Biochemist: This site on a DUF2190 domain-containing protein mixes basic and acidic side chains with a few exposed hydrophobic ones. How does an antibody Fv satisfy them all?

The target sequence is MANENVAVYEPGQDISGRCSAGVTGKRFLKISGNRSSGNVAVAHADAGGRICGVSGRDAASGELVRVMRGSGRVVFVTAAANLAAFQEVEVGTNGQAIVKASGVAVGYAVTAATSGGDAEINLY

The starting Fv is VH: EVQLVESGGGLMRPGGSLKLSCAASGFTFSKYFMSWVRQTPEKRLEWVAYISNDGKDAYYADTEKGRFTISRDNAKNTLYLQLSSLKIEDTAMYYCVRGSPRSDSPDYWGQGTSVTVSS VL: DIKMTQSPSSMYASLGERVTFTCKASQDIHKDLSWFQQRPGKSPKTLIYRASYLEDGVPSRFSGSGSGQDYSLTISSLEYEDMGVYFCLQDKTNLTTFGGGTKLELK

Folding the sequences together gives this model.
């Protein structure tokens, strides 16, 4: 048989990322470096930038963190602005959700959330 | 319906080894992080370990480092906990626990399997 | 480690009474708190996640609230089936910890 391509991860599969800096749970994450020892490197996503998922818990630099991902999945993300129901969001400071402006749209709020609270974000 | 059924508990002497199993049904097992939580005779709940959905990453409570190994077989929908170098302090009811995909917190608990370590 | 403190260790309440359980964390856990009920002789059952969200199938008489270090579980009108021990859990960090529990007895 010829060599078949294989999936490294399945759609919507949580993965473990190795924190390149301390992360807080419920924050948008980015890939922050190459895979090392089986895990991709992650950190809080850059303001206005792309994401690879959302952190499940607090983790220190060098620790593993659950990376929650999947288009259409609803996860909790800390809001850094008041969000209305269906409000499109982008990444703010420290991986928090803010109202979409000039940055990359990463999802929308399922219901209203207050700044500092947990928002229910449907991930793109 | 979600079901988690633990087995493999028993009476052991200090220094012994034991392997616990948890049969899972009613959900897509391979999509969920899984945990073991134990309840001591004093009724305190203690987290023991959790394992990623694909079984490749495991986390352990500090007191259990090197003596316990969590594993899973997604083809058999089964979670395992290998207990080694057992101590009297390991006496507890051991629960299989599913991690919520919404909050990364426990959402379903098994019925438990009892481990007693005595001389 | 984040220490979770529940007090009192036990309480009595009458049917129909409003009952409130408290849980205090040793540091800010940003609502990463769950509540569990353990009926006599049974395994724990999850009631509340993320401080205030009811798990599926949990009666609406249960509600959770709190932020920072201080959290509460309330039963608006106590039912006979609500007897048992109530535990909180923080999962803000990978080293998750449980409170010591509060036993609820009907009287």
């Amino acid at each position: 048989m010829a060599n078949e391509n294989v999936a490294v991860y399945e759609p919507g599969q949580d993965i473990s990322g190795r924190c390149s800096a301390g992360v807080t749970g419920k924050r948008f994450l980015k890939i922050s470096g190459n895979r090392s020892s089986g895990n991709v490197a992650v950190a809080h996503a850059d303001a206005g930038g792309r994401i690879c998922g959302v952190s499940g818990r607090d983790a220190a630099s060098g620790e593993l963190v659950r990376v929650m991902r999947g288009s259409g999945r609803v996860v909790f993300v800390t809001a850094a602005a008041n969000l209305a129901a269906f409000q499109e969001v982008e990444v703010g400071t420290n991986g928090q959700a803010i109202v979409k402006a000039s940055g990359v749209a990463v999802g929308y709020a399922v219901t209203a959330a207050t700044s500092g609270g947990d928002a229910e974000i449907n991930l793109y | 319906e979600v079901q988690l059924v633990e087995s493999g508990g028993g009476l052991m002497r200090p220094g012994g080894s034991l392997k616990l199993s948890c049969a899972a049904s009613g959900f897509t097992f391979s999509k969920y992080f899984m945990s073991w939580v134990r309840q001591t005779p004093e009724k305190r709940l203690e987290w023991v370990a959790y394992i990623s959905n694909d079984g490749k990453d495991a986390y352990y409570a500090d007191t259990e480092k090197g003596r316990f190994t969590i594993s899973r077989d997604n083809a058999k929908n089964t979670l395992y906990l290998q207990l080694s170098s057992l101590k009297i302090e390991d006496t507890a009811m051991y629960y299989c626990v599913r991690g919520s995909p919404r909050s990364d917190s426990p959402d379903y608990w098994g019925q438990g399997t009892s481990v007693t370590v005595s001389s | 480690d984040i220490k979770m403190t529940q007090s009192p260790s036990s309480m009595y309440a009458s049917l129909g009474e409003r009952v409130t359980f408290t849980c205090k964390a040793s540091q800010d856990i940003h609502k990463d708190l769950s509540w569990f009920q353990q009926r006599p002789g049974k395994s724990p059952k999850t009631l509340i996640y993320r401080a205030s969200y009811l798990e599926d199938g949990v009666p609406s008489r249960f509600s959770g609230s709190g932020s920072g270090q201080d959290y509460s579980l309330t039963i608006s009108s106590l039912e006979y089936e609500d007897m048992g021990v109530y535990f909180c859990l923080q999962d803000k960090t990978n080293l998750t910890t449980f409170g010591g529990g509060t036993k609820l007895e009907l009287k």

Structural biologist: Numbering runs sequentially along each chain. Every structure and binding change here is a computational prediction, not an observation.

Biochemist: Take VH S52R/N53R with VL D32G. In CDR-H2, Ser52 grazes target Ser16 and Asn53 hydrogen-bonds to the target's Asp14 backbone; in CDR-L1, Asp32 pairs with target Lys26. Does this variant lose or gain affinity against the start?

Structural biologist: It loses heavily in the prediction, with no reliable binding pose. Adding two bulky cations while removing a salt bridge may be too much, but no single mutation can be blamed.

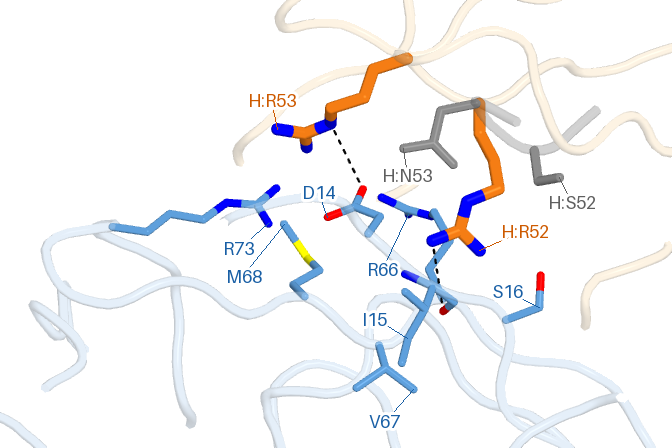
VH S52R/N53R near target Asp14, Ser16 and Arg66, with old side chains gray, new ones orange and target residues blue. Here and below, any dashes link polar atoms that lie close in one sampled model; some don't hold up in repeat predictions, and the text doesn't count them.

Biochemist: Next is VL K92D. Lys92 in CDR-L3 meets target Asp58 through packing, a salt bridge and a backbone hydrogen bond. Explain which way affinity moves.

Structural biologist: Predicted affinity falls sharply, and no convincing complex forms. The reversal probably turns attraction to Asp58 into repulsion.

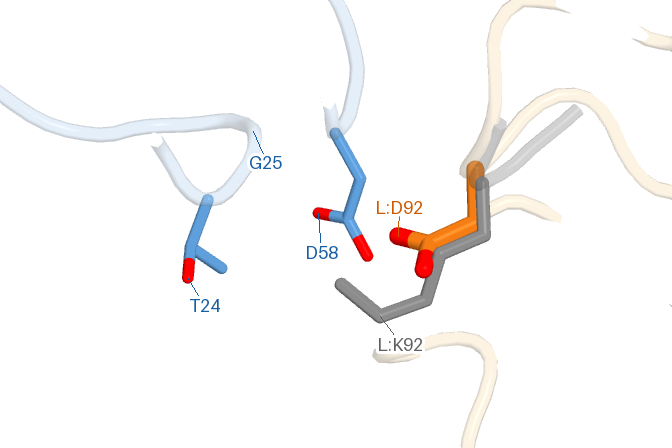
VL K92D, laid onto the earlier design's pose, beside target Thr24, Gly25 and Asp58.

Biochemist: Arg102 in CDR-H3 only brushes target Met68 and Phe76. Would VH R102F be a step backward?

Structural biologist: No, a predicted step forward, making it the current lead. Phe102 packs against target Val74 and Phe76. An uncharged side chain plausibly suits this hydrophobic patch better.

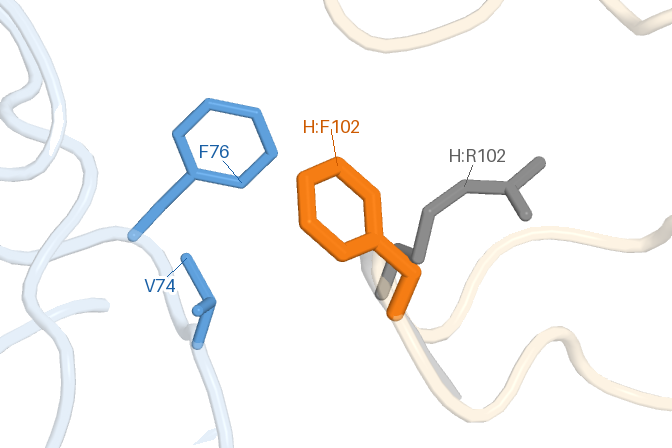
VH R102F with target Val74 and Phe76.

Biochemist: Now VH D54S/S100R with VL N94P. Asp54 skims target Tyr9 and Gln13, Ser100 skims target Arg66, and Asn94 hydrogen-bonds to the target's Leu64 backbone. Loss or gain?

Structural biologist: A large predicted loss, without a credible pose. Arg100 might repel Arg66, and proline cannot donate a hydrogen bond, but these effects aren't separated.

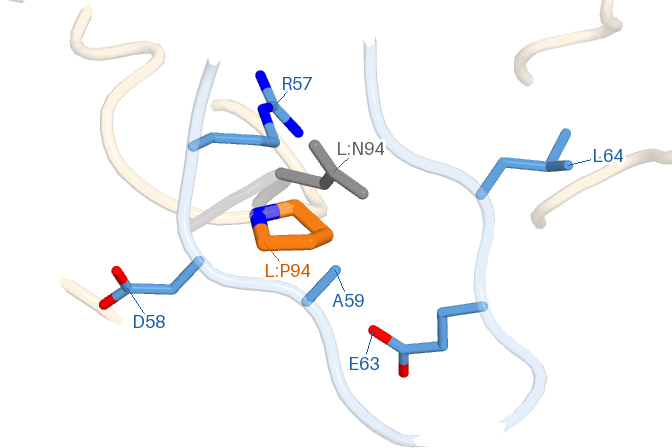
VL N94P near target Asp58, Glu63 and Leu64.

Biochemist: VH Asp57 hydrogen-bonds to target Ser16 and Asn39 and packs against Ser16 and Leu64. Explain what D57T does to affinity.

Structural biologist: Computed affinity drops. Thr57 keeps the Ser16 bond and Leu64 contact but misses Asn39, while VH Tyr59 trades its Ser16 bond for one to the Leu64 backbone. The carboxylate seems better at bridging two polar partners.

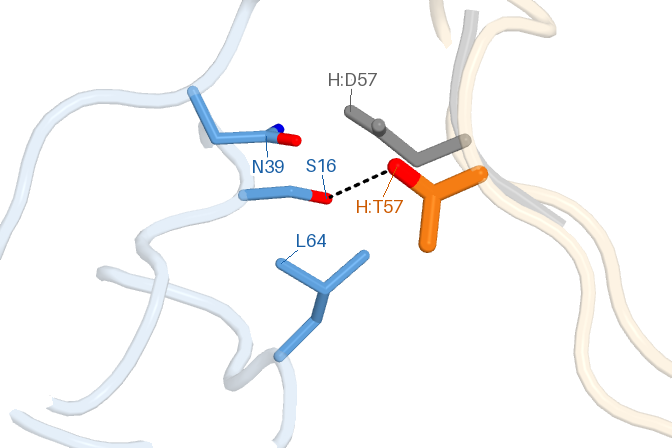
VH D57T with target Ser16, Asn39 and Leu64.

Biochemist: Thr96 in CDR-L3 lightly contacts target Arg57. Would VL T96R set us back?

Structural biologist: Yes, predicted binding worsens greatly, and the pose becomes unreliable. A long cation beside Arg57 probably brings crowding and repulsion.

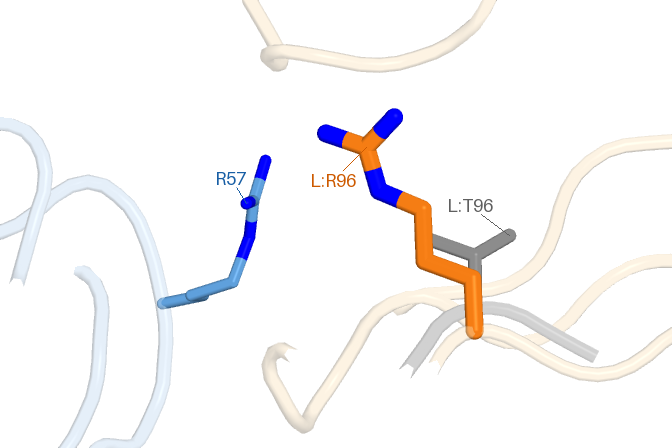
VL T96R beside target Arg57.

Biochemist: VH Tyr50, in CDR-H2, rests against that same arginine. Does Y50D lose or gain affinity?

Structural biologist: It gains in the prediction and becomes the current lead. Asp50 forms a salt bridge with target Arg57, so complementary charge is the likely benefit.

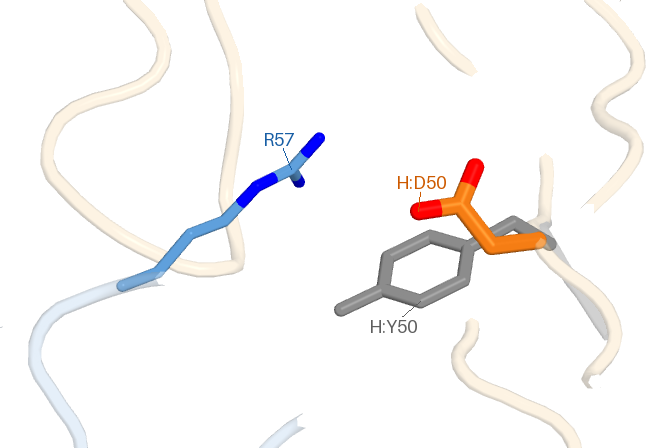
VH Y50D beside target Arg57.

Biochemist: Return to VH Asp57, still bonded to target Ser16 and Asn39. Explain how D57H compares with the current lead.

Structural biologist: It is predicted to bind far more weakly, with no dependable pose. The bulkier imidazole probably cannot reproduce the carboxylate's hydrogen bonds.

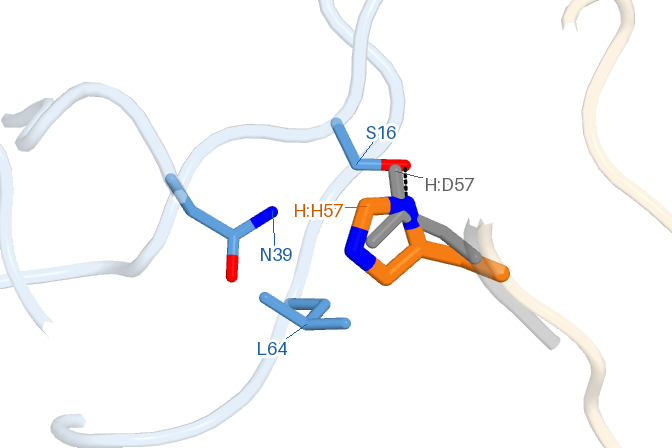
VH D57H with target Ser16, Asn39 and Leu64.

Biochemist: VH Tyr59 hydrogen-bonds to target Ser16 and lies against Leu64. Would Y59I be a step backward?

Structural biologist: Yes, modelled binding worsens. Ile59 holds no steady target contact, and VH Asp54 loses its bond to target Gln13, though backbone bonds appear elsewhere. Isoleucine presumably lacks the necessary reach and hydroxyl.

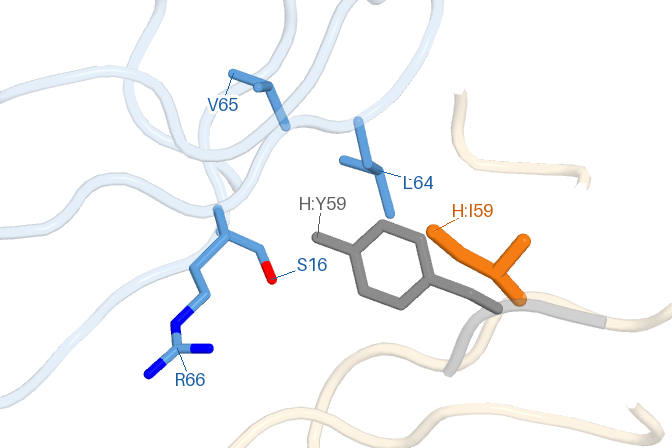
VH Y59I near target Ser16 and Leu64.

Biochemist: Consider VH F33W/D50Y with VL R50Y. Phe33 in CDR-H1 packs against target Asp14 and Arg66, and Asp50 pairs with target Arg57. Arg50 in CDR-L2 contacts target Phe76 and pairs with Asp118, but sits near positively charged Lys26. Loss or gain?

Structural biologist: A predicted gain, so all three carry forward. Trp33 keeps both contacts, and the restored VH Tyr50 hydrogen-bonds to Arg66. VL Tyr50 packs against Phe76 and hydrogen-bonds to Asp118, with no charge to repel Lys26. Any of these could help, and the Asp50 salt bridge appears dispensable in this combination.

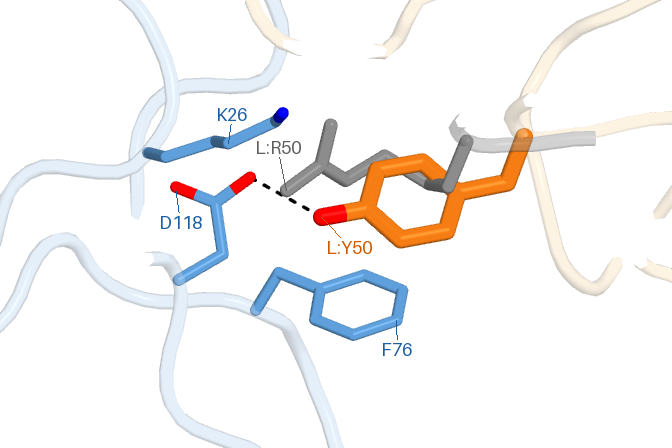
VL R50Y among target Lys26, Phe76 and Asp118.

Biochemist: VH Tyr59 still engages target Ser16 and Leu64. Explain whether Y59M gains or loses affinity.

Structural biologist: It loses a great deal of predicted affinity. Met59 finds no lasting contact, and VL His30 loses its backbone bond to target Lys26, although CDR-L2 adds contacts. As with isoleucine, hydrophobicity alone apparently cannot replace the phenol.

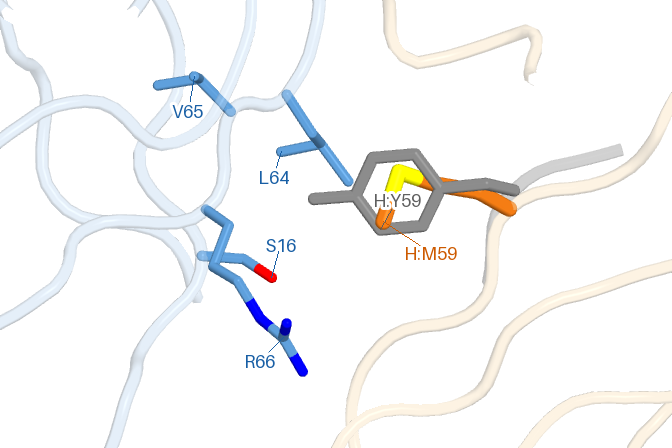
VH Y59M near target Ser16 and Leu64.

Biochemist: In VL, Tyr50 contacts target Phe76 and Asp118, and Thr93 leans on target Asp58. Would Y50R/T93S be a step backward?

Structural biologist: No, in the prediction it is more like standing still, and the current lead stays. Arg50 keeps Phe76 and forms a salt bridge with Asp118, but again approaches Lys26. Ser93 trades the Asp58 packing for a backbone hydrogen bond with target Arg57. Gains and costs may cancel.

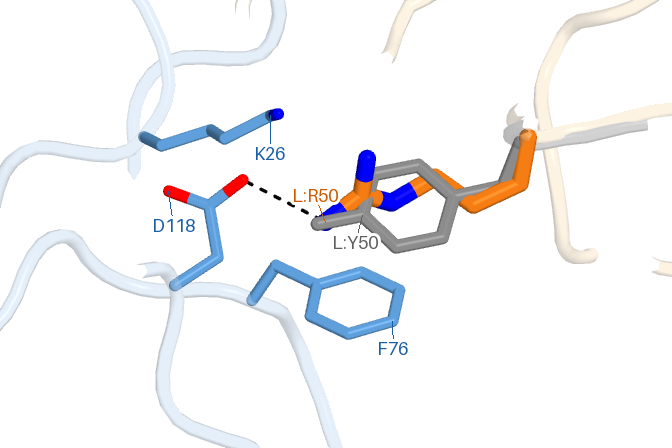
VL Y50R among target Lys26, Phe76 and Asp118.

Biochemist: Now VH W33Y/D57T with VL Y50R. Trp33 covers target Asp14 and Arg66, Asp57 bonds to target Ser16 and Asn39, and Tyr50 meets target Phe76 and Asp118. Does affinity fall or rise?

Structural biologist: It falls steeply in the prediction. Tyr33 keeps Arg66 and bonds to Ser16 but leaves Asp14. Thr57 retains only Leu64 packing, and Arg50 misses Asp118. VH Tyr50 and Tyr59 also lose their bonds to Arg66 and Ser16, respectively. D57T is unfavorable alone, so it probably contributes.

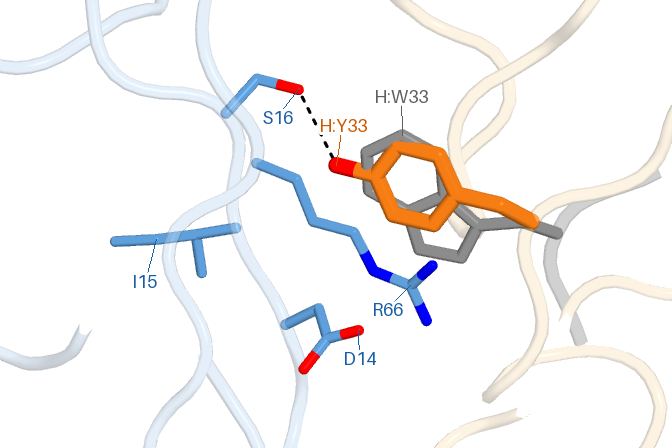
VH W33Y near target Asp14, Ser16 and Arg66.

Biochemist: VH Phe102 now has no steady target contact, and VL Asp91 just grazes target Arg57. Explain how VH F102V with VL D91Y affects affinity.

Structural biologist: It gains predicted affinity, and both mutations are kept. Val102 makes no steady contact either, and Tyr91 only grazes Arg57, so the contacts don't explain the improvement.

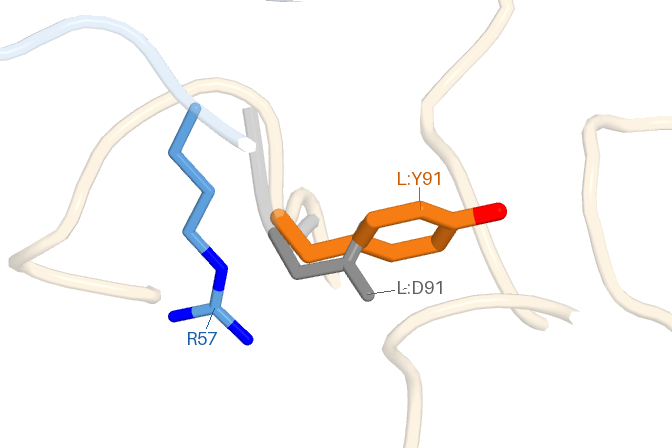
VL D91Y beside target Arg57.

Biochemist: Which design comes out best overall?

Structural biologist: That last variant, carrying VH F33W/R102V and VL R50Y/D91Y. It is predicted to bind far better than the start, with a confidently modelled interface.

Its sequence is VH: EVQLVESGGGLMRPGGSLKLSCAASGFTFSKYWMSWVRQTPEKRLEWVAYISNDGKDAYYADTEKGRFTISRDNAKNTLYLQLSSLKIEDTAMYYCVRGSPVSDSPDYWGQGTSVTVSS VL: DIKMTQSPSSMYASLGERVTFTCKASQDIHKDLSWFQQRPGKSPKTLIYYASYLEDGVPSRFSGSGSGQDYSLTISSLEYEDMGVYFCLQYKTNLTTFGGGTKLELK

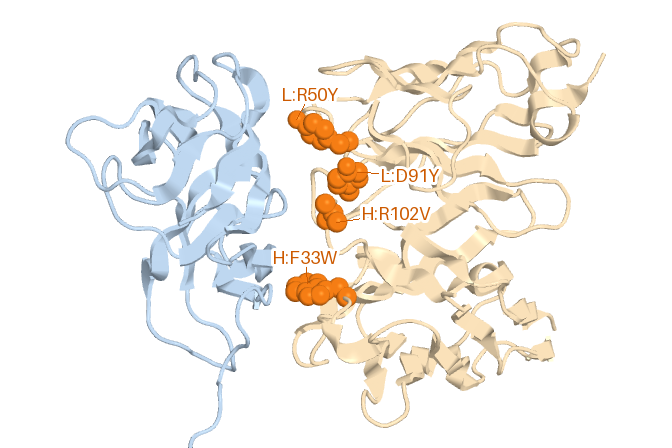
The final complex, with the target pale blue, the binder pale orange and side chains that differ from the start as orange spheres.

Biochemist: So what does this target want from a binder?

Structural biologist: The predictions favor charges matched locally: VL Lys92 against target Asp58, with VL Asp32 at Lys26 and VH Asp104 between Arg57 and Arg66, though those two acids are never varied alone. They favor a carboxylate at VH 57 for target Ser16 and Asn39, and tyrosine at VH 59 for Ser16 and Leu64.

The best design also places VH Trp33 and Tyr50 at target Arg66, and VL Tyr50 at Phe76 and Asp118, but these positions seem more accommodating. VH 102 appears to prefer an uncharged side chain. The predictions argue against an acid facing target Asp58, an arginine at VL 96 beside Arg57, threonine or histidine at VH 57, and aliphatic replacements for VH Tyr59.